The target is a DUF3006 domain-containing protein from Paenibacillus, possibly just one domain of it. The site considered here consists mostly of strands and loops, with a short stretch of helix.

Target sequence: MKSKQAAQEQENYVMLEKNYVLRLKRLPDGVEGDVIMLDAKKPGQATHLFDAPKQSSVDELSAWARQALEAFREG

The binder is a nanobody, and its starting sequence is: QLQLVESGGGLVQAGGSLRLSCTASGSTLEMGWFRQGPGKEREFVAWIYVLNGDTYYADSVKGRFTISRDNAKNTLYLQMNSLKSEDTAVYYCAALPAGSSEGSKVWGKGTRVTVSS

Computed backbone of the complex, before any changes:
Amino acid sequence: MKSKQAAQEQENYVMLEKNYVLRLKRLPDGVEGDVIMLDAKKPGQATHLFDAPKQSSVDELSAWARQALEAFREG
Amino acid sequence: QLQLVESGGGLVQAGGSLRLSCTASGSTLEMGWFRQGPGKEREFVAWIYVLNGDTYYADSVKGRFTISRDNAKNTLYLQMNSLKSEDTAVYYCAALPAGSSEGSKVWGKGTRVTVSS
Repeated sequence: MKSKQAAQEQENYVMLEKNYVLRLKRLPDGVEGDVIMLDAKKPGQATHLFDAPKQSSVDELSAWARQALEAFREG
Repeated sequence: QLQLVESGGGLVQAGGSLRLSCTASGSTLEMGWFRQGPGKEREFVAWIYVLNGDTYYADSVKGRFTISRDNAKNTLYLQMNSLKSEDTAVYYCAALPAGSSEGSKVWGKGTRVTVSS
């Protein structure tokens, strides 16, 4: 399910799926972020979907974000 | 936060070439170039999606301009060939930051290109 990512990509963001990106903000005691949707045909235009609340690790935040993205699109 | 520094602008004769550079202070998801000619609104020139390398160009520059990126240096290039007087503009580097703390698209200060006939 989850693939390993290049070190540079893991420092700043995680590709949740095509055109959906979890952007990271590292904190002293964890990591938080937001999920954005990229527009492949409109350069530089991205839509903020939702904030991702602080978790203890990038893996936990990514798992949370994937579930949240699934729910966001269903709901 | 993310900073973009452009260079390479100048005066060039029609038919000539210039290469613009833009160095980013941090990681980006997308980068590209816009330009604003005298008395005109800012317009799209070229774009690159960093992860997969896909590129897009405005119709007015296709075949003449080439966007590229050196990932190791966080540096974006615009090779401009066969320049025309209508290419005269301030060229702005723009980027979509990879870090959440920076939010939306970020702009450089611009570099001026003047194409003389």

All structures and binding effects here come from computation rather than experiment. Numbering runs sequentially along each chain, not by an antibody scheme. Each variant is compared with the reference, the best design so far. The first reference is the starting nanobody, which cannot be reliably placed on the target.

## Variant 1: L51P and G103N

The complex with the binder bearing L51P and G103N is predicted to be far tighter than the starting one. P51 in CDR2 rests against target Y13 and M15. N103 in CDR3 hydrogen bonds to target R23 and lies against target A46, pairing with it backbone to backbone. Proline may steady its loop while asparagine adds a polar group that glycine lacks, but neither is tested alone. Both are carried forward.

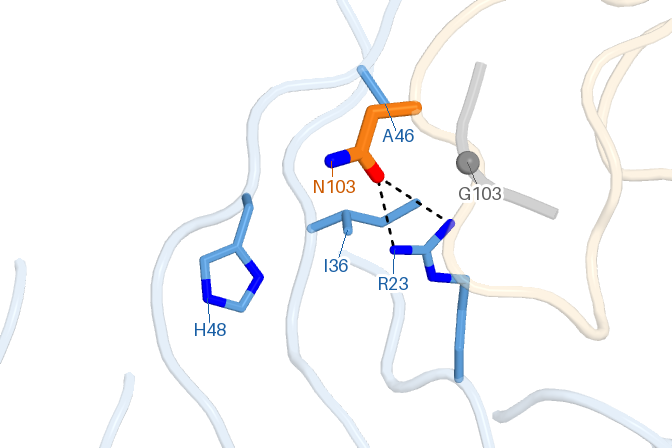
G103N, with the old binder laid onto the new pose, shows the old residue in gray, the new in orange, and target R23, I36, A46 and H48 in blue. Each close-up shows one of several predicted models, with close polar atoms joined by dashes; some don't hold up in repeat predictions, and the text doesn't count them.

## Variant 2: G99S

If you make G99S in CDR3, predicted binding goes down. G99 only grazes target N12, whereas S99 makes a backbone hydrogen bond to target R23, and binder Y49 gains a bond to the backbone of target D39. However, binder S100 loses its bond to R23 and N103 stops resting against target A46, which may outweigh the gains. The reference stays.

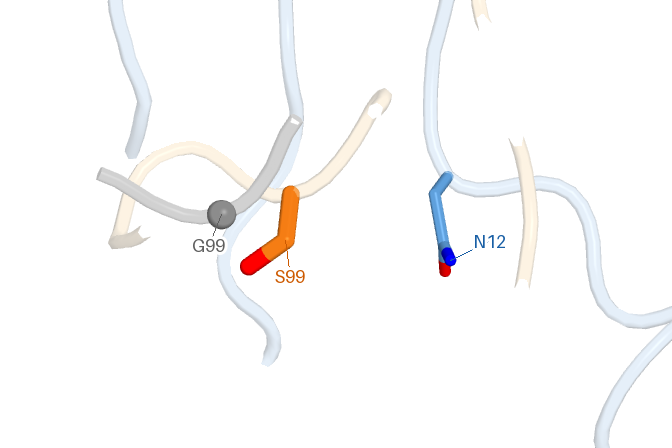
G99S is shown with target N12.

## Variant 3: L96Y and S101Q

The binder bearing L96Y and S101Q is expected to engage the target far less tightly than the reference does. Of these CDR3 residues, L96 sits against target G44 and S101 just brushes target R23. The variant cannot be placed reliably, so crowding by the larger side chains is only a guess. Neither mutation is kept.

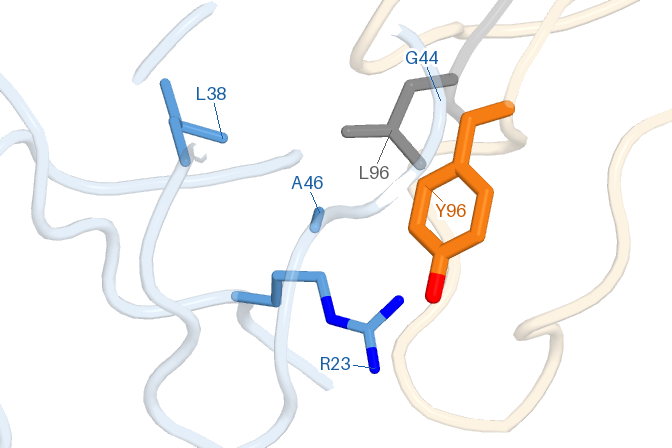
L96Y is shown with target R23, L38, G44 and A46.

## Variant 4: S27T, L29F and N103F

With S27T, L29F and N103F, the complex is predicted to be far looser. In the reference's CDR1, S27 hydrogen bonds to target N12, and L29 nestles against target Y13 and V21. Phenylalanine at 103 cannot reproduce asparagine's side-chain bond to target R23, but with no trustworthy structure, the blame cannot be divided. All three are dropped.

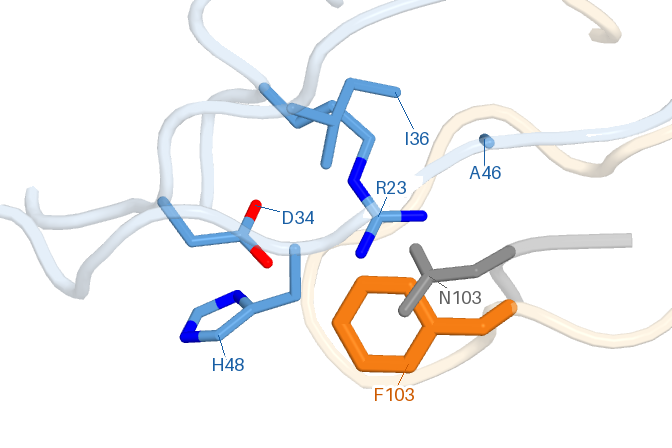
N103F is shown with target R23, D34, I36, A46 and H48.

## Variant 5: L96F

Make L96F alone, and computed binding falls sharply. Leucine's fit against target G44 gives way to an uncertain binding mode. Both variants with an aromatic residue here fare badly, suggesting little room for a ring against this target loop. L96 stays.

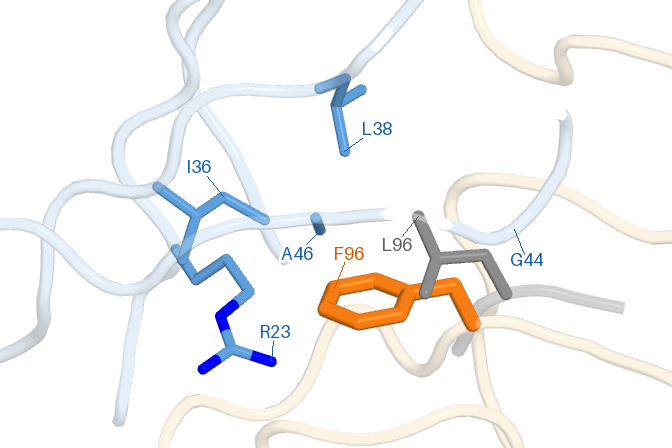
L96F is shown with target R23, I36, L38, G44 and A46.

## Variant 6: S100D and N103L

The binder bearing S100D and N103L is predicted to hold the target less tightly than the reference does. D100 contacts target K25 and L103 meets target I36 and A46, but both positions give up their hydrogen bonds. Binder E102 also loses its bond to target R23, and binder L96 and K105 lose contacts with target G44. A new salt bridge from binder D54 to target K18 apparently cannot compensate, and the pair is dropped.

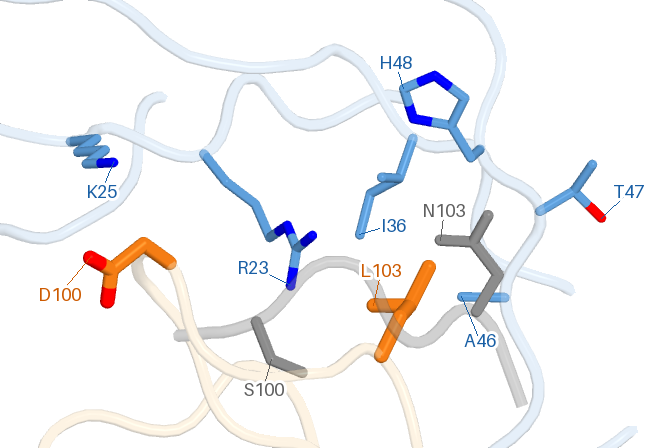
N103L and S100D are shown with target R23, K25, I36, A46, T47 and H48.

## Variant 7: W47Y

The complex carrying W47Y is modelled as far looser than the reference. W47, at the threshold of CDR2, lies against target P43 and G44, while the tyrosine version has no dependable placement. The broad indole probably covers this proline and the neighboring backbone better than a smaller ring can. W47 is retained.

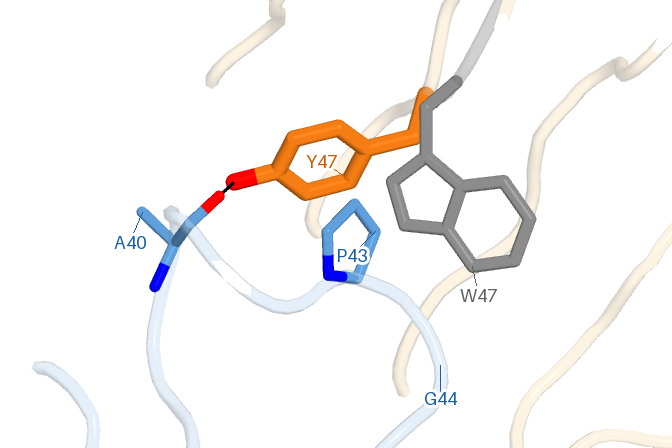
W47Y is shown with target A40, P43 and G44.

## Variant 8: Y49V

If you make Y49V in CDR2, predicted binding goes up. Tyrosine presses against target M15 and L38, whereas valine hardly reaches L38. The gains come elsewhere: binder E30 meets L38, binder Y56 meets target A40, and binder D54 forms a salt bridge with target K18. Removing bulk may let the surrounding surface settle closer. This becomes the reference.

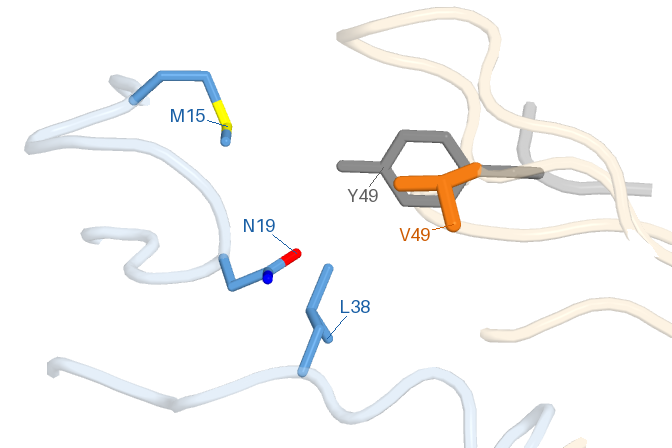
Y49V is shown with target M15, N19 and L38.

## Variant 9: W47Y alongside V49

With W47Y made in the new reference, the binder is expected to engage far less tightly. Tryptophan's contact with target P43 and G44 again gives way to an unreliable model. The preference for tryptophan thus holds with either residue at binder position 49, and W47 stays.

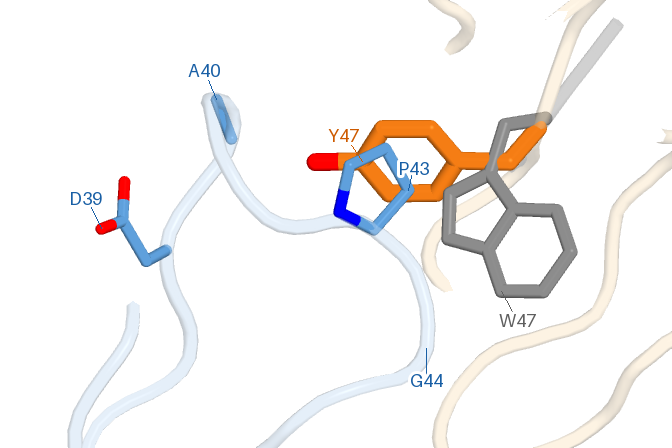
W47Y is shown with target D39, A40, P43 and G44.

## Variant 10: L29I, E30R and W47Y

Combining L29I, E30R and W47Y gives a complex predicted to be far looser. In the reference, L29 contacts target Y13 and V21, while E30 touches target L38 and hydrogen bonds to the backbone of target G44. No credible arrangement emerges for the variant. W47Y alone could explain that, so we learn little about the other two mutations. None is kept.

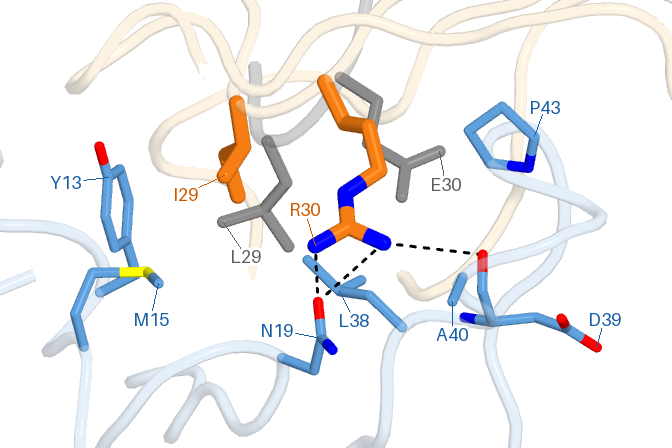
E30R and L29I are shown with target Y13, M15, N19, L38, D39, A40 and P43.

## Variant 11: S100M, E102S and S104G

Make S100M, E102S and S104G in CDR3, and computed binding drops steeply. M100 trades a backbone bond to target R23 for contact with target R23, K25, G33 and D34. S102 keeps its backbone bond to R23, and binder G99 gains one. G104 loses serine's bond to target Q45, while binder N103 and K105 lose backbone bonds to target Q45 and G44, respectively. A flexible glycine may loosen this stretch, though its effect is not isolated. The reference stands.

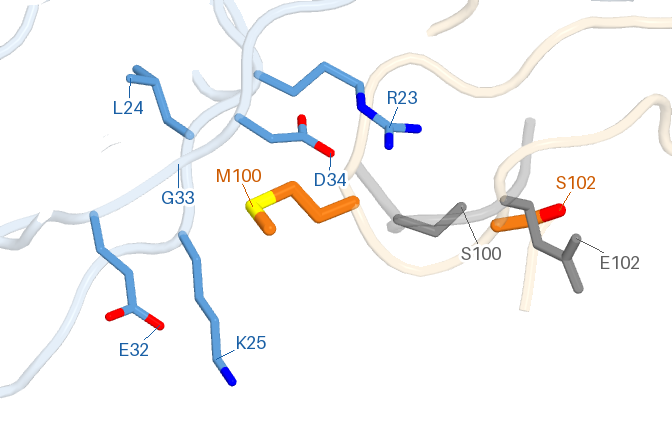
S100M and E102S are shown with target R23, L24, K25, E32, G33 and D34.

## Variant 12: W47Y, P51V and S100Y

The binder bearing W47Y, P51V and S100Y is predicted to grip far less tightly. The original residues contact target P43 and G44, Y13 and M15, and R23, respectively, but their replacements cannot be located with any certainty. W47Y is again enough to account for the result, and all three are discarded.

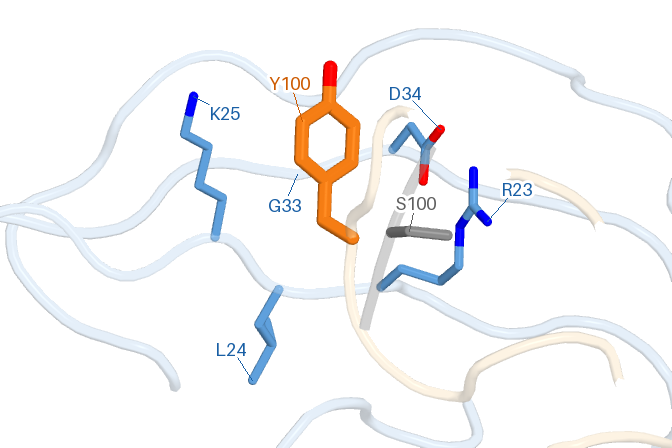
S100Y is shown with target R23, L24, K25, G33 and D34.

## Variant 13: P51V and G99H

With P51V and G99H, the complex is expected to be far looser. V51 still meets target Y13 and M15, and position 99 swaps a glancing contact with target N12 for one with R23. Binder L96 gains contact with target A46, but binder N103 and S104 lose their bonds to target Q45. The local contacts explain little, so altered loop shape may be responsible. Neither mutation is kept.

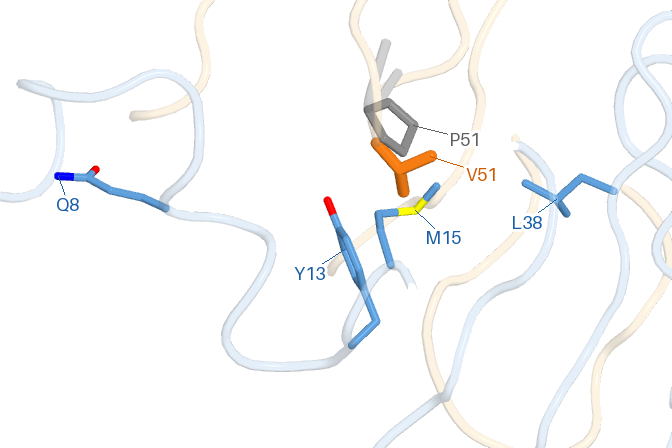
P51V is shown with target Q8, Y13, M15 and L38.

## Variant 14: S27L, G99R and S100T

If you make S27L, G99R and S100T, predicted binding rises. L27 exchanges a hydrogen bond to target N12 for broader contact with target Q8, N12 and Y13. R99 takes over the backbone bond to target R23 from position 100, where threonine now fits against target R23, G33 and D34. Binder S101 adds a backbone bond to D34, and binder L96 reaches target A46. Better surface coverage plausibly helps, though no single mutation can take the credit. All three enter the reference.

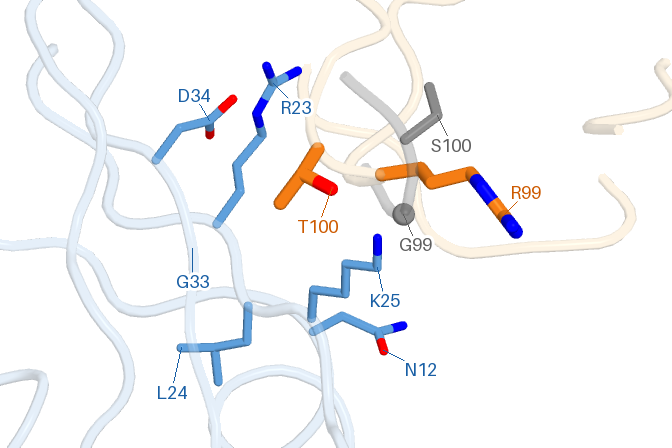
S100T and G99R are shown with target N12, R23, L24, K25, G33 and D34.

## Variant 15: Y56L

The binder bearing Y56L is modelled as engaging less tightly than the reference. Y56, just past CDR2, leans on target A40, which leucine scarcely reaches. Binder L27 also loses contact with target Y13, and binder K105 loses its bond to the backbone of target P43. The ring may help seat the whole binder, and Y56 stays.

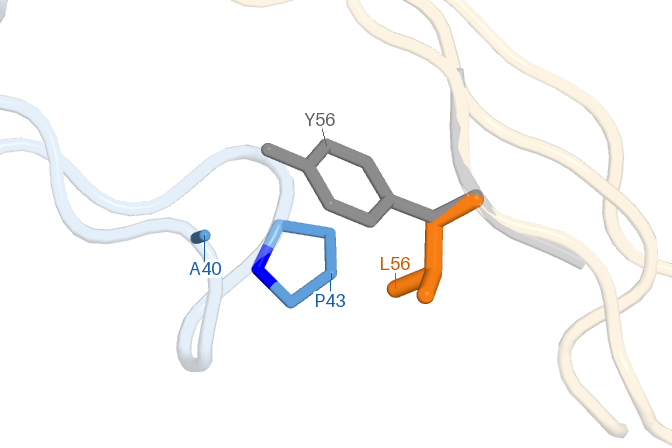
Y56L is shown with target A40 and P43.

## Variant 16: R99K

The complex carrying R99K is predicted to be about as tight as the reference. Both residues make the same backbone hydrogen bond to target R23, which probably explains why one long, positive side chain can replace the other. R99 is retained.

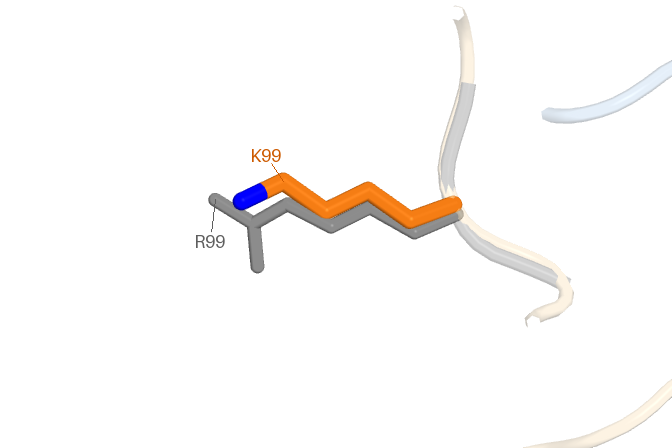
R99K is shown with no target residue close enough to be drawn.

## What this target wants

The best design is variant 14, which carries S27L, Y49V, L51P, G99R, S100T and G103N. It has a confidently modelled interface and is predicted to bind far better than the start.

Final sequence: QLQLVESGGGLVQAGGSLRLSCTASGLTLEMGWFRQGPGKEREFVAWIVVPNGDTYYADSVKGRFTISRDNAKNTLYLQMNSLKSEDTAVYYCAALPARTSENSKVWGKGTRVTVSS

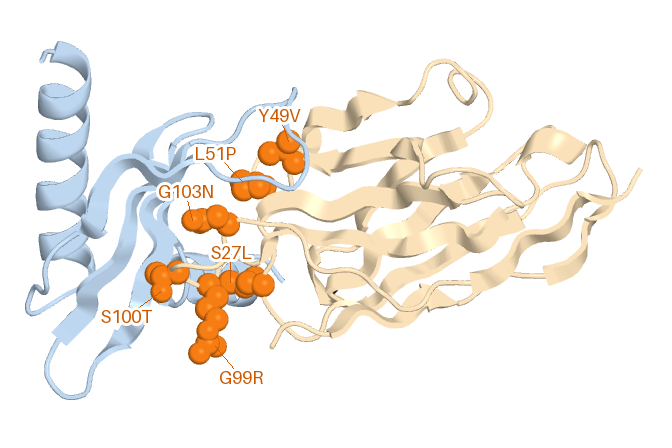
The final complex has the target in pale blue and the binder in pale orange, with side chains that differ from the start as orange spheres.

The predictions favor nonpolar binder residues around target Y13, namely L27, L29, P51 and A98. Along the target's A40 to A46 loop, they favor tryptophan at binder position 47, tyrosine at 56 and leucine at 96. A compact valine at 49 appears to let its neighbors close in, including binder D54 on target K18.

In CDR3, they favor a hydrogen bond network with target R23, D34 and P43 to A46, using asparagine at 103, serine at 104 and much of the loop's backbone. Threonine fits at 100, and either arginine or lysine serves at 99.

The clearest things to avoid are tyrosine at 47, an aromatic ring at 96, leucine at 56 and serine at 99. Be wary, too, of trading away the bonds from binder residues 103 to 105 for extra packing, since the variants that do so are predicted to bind worse.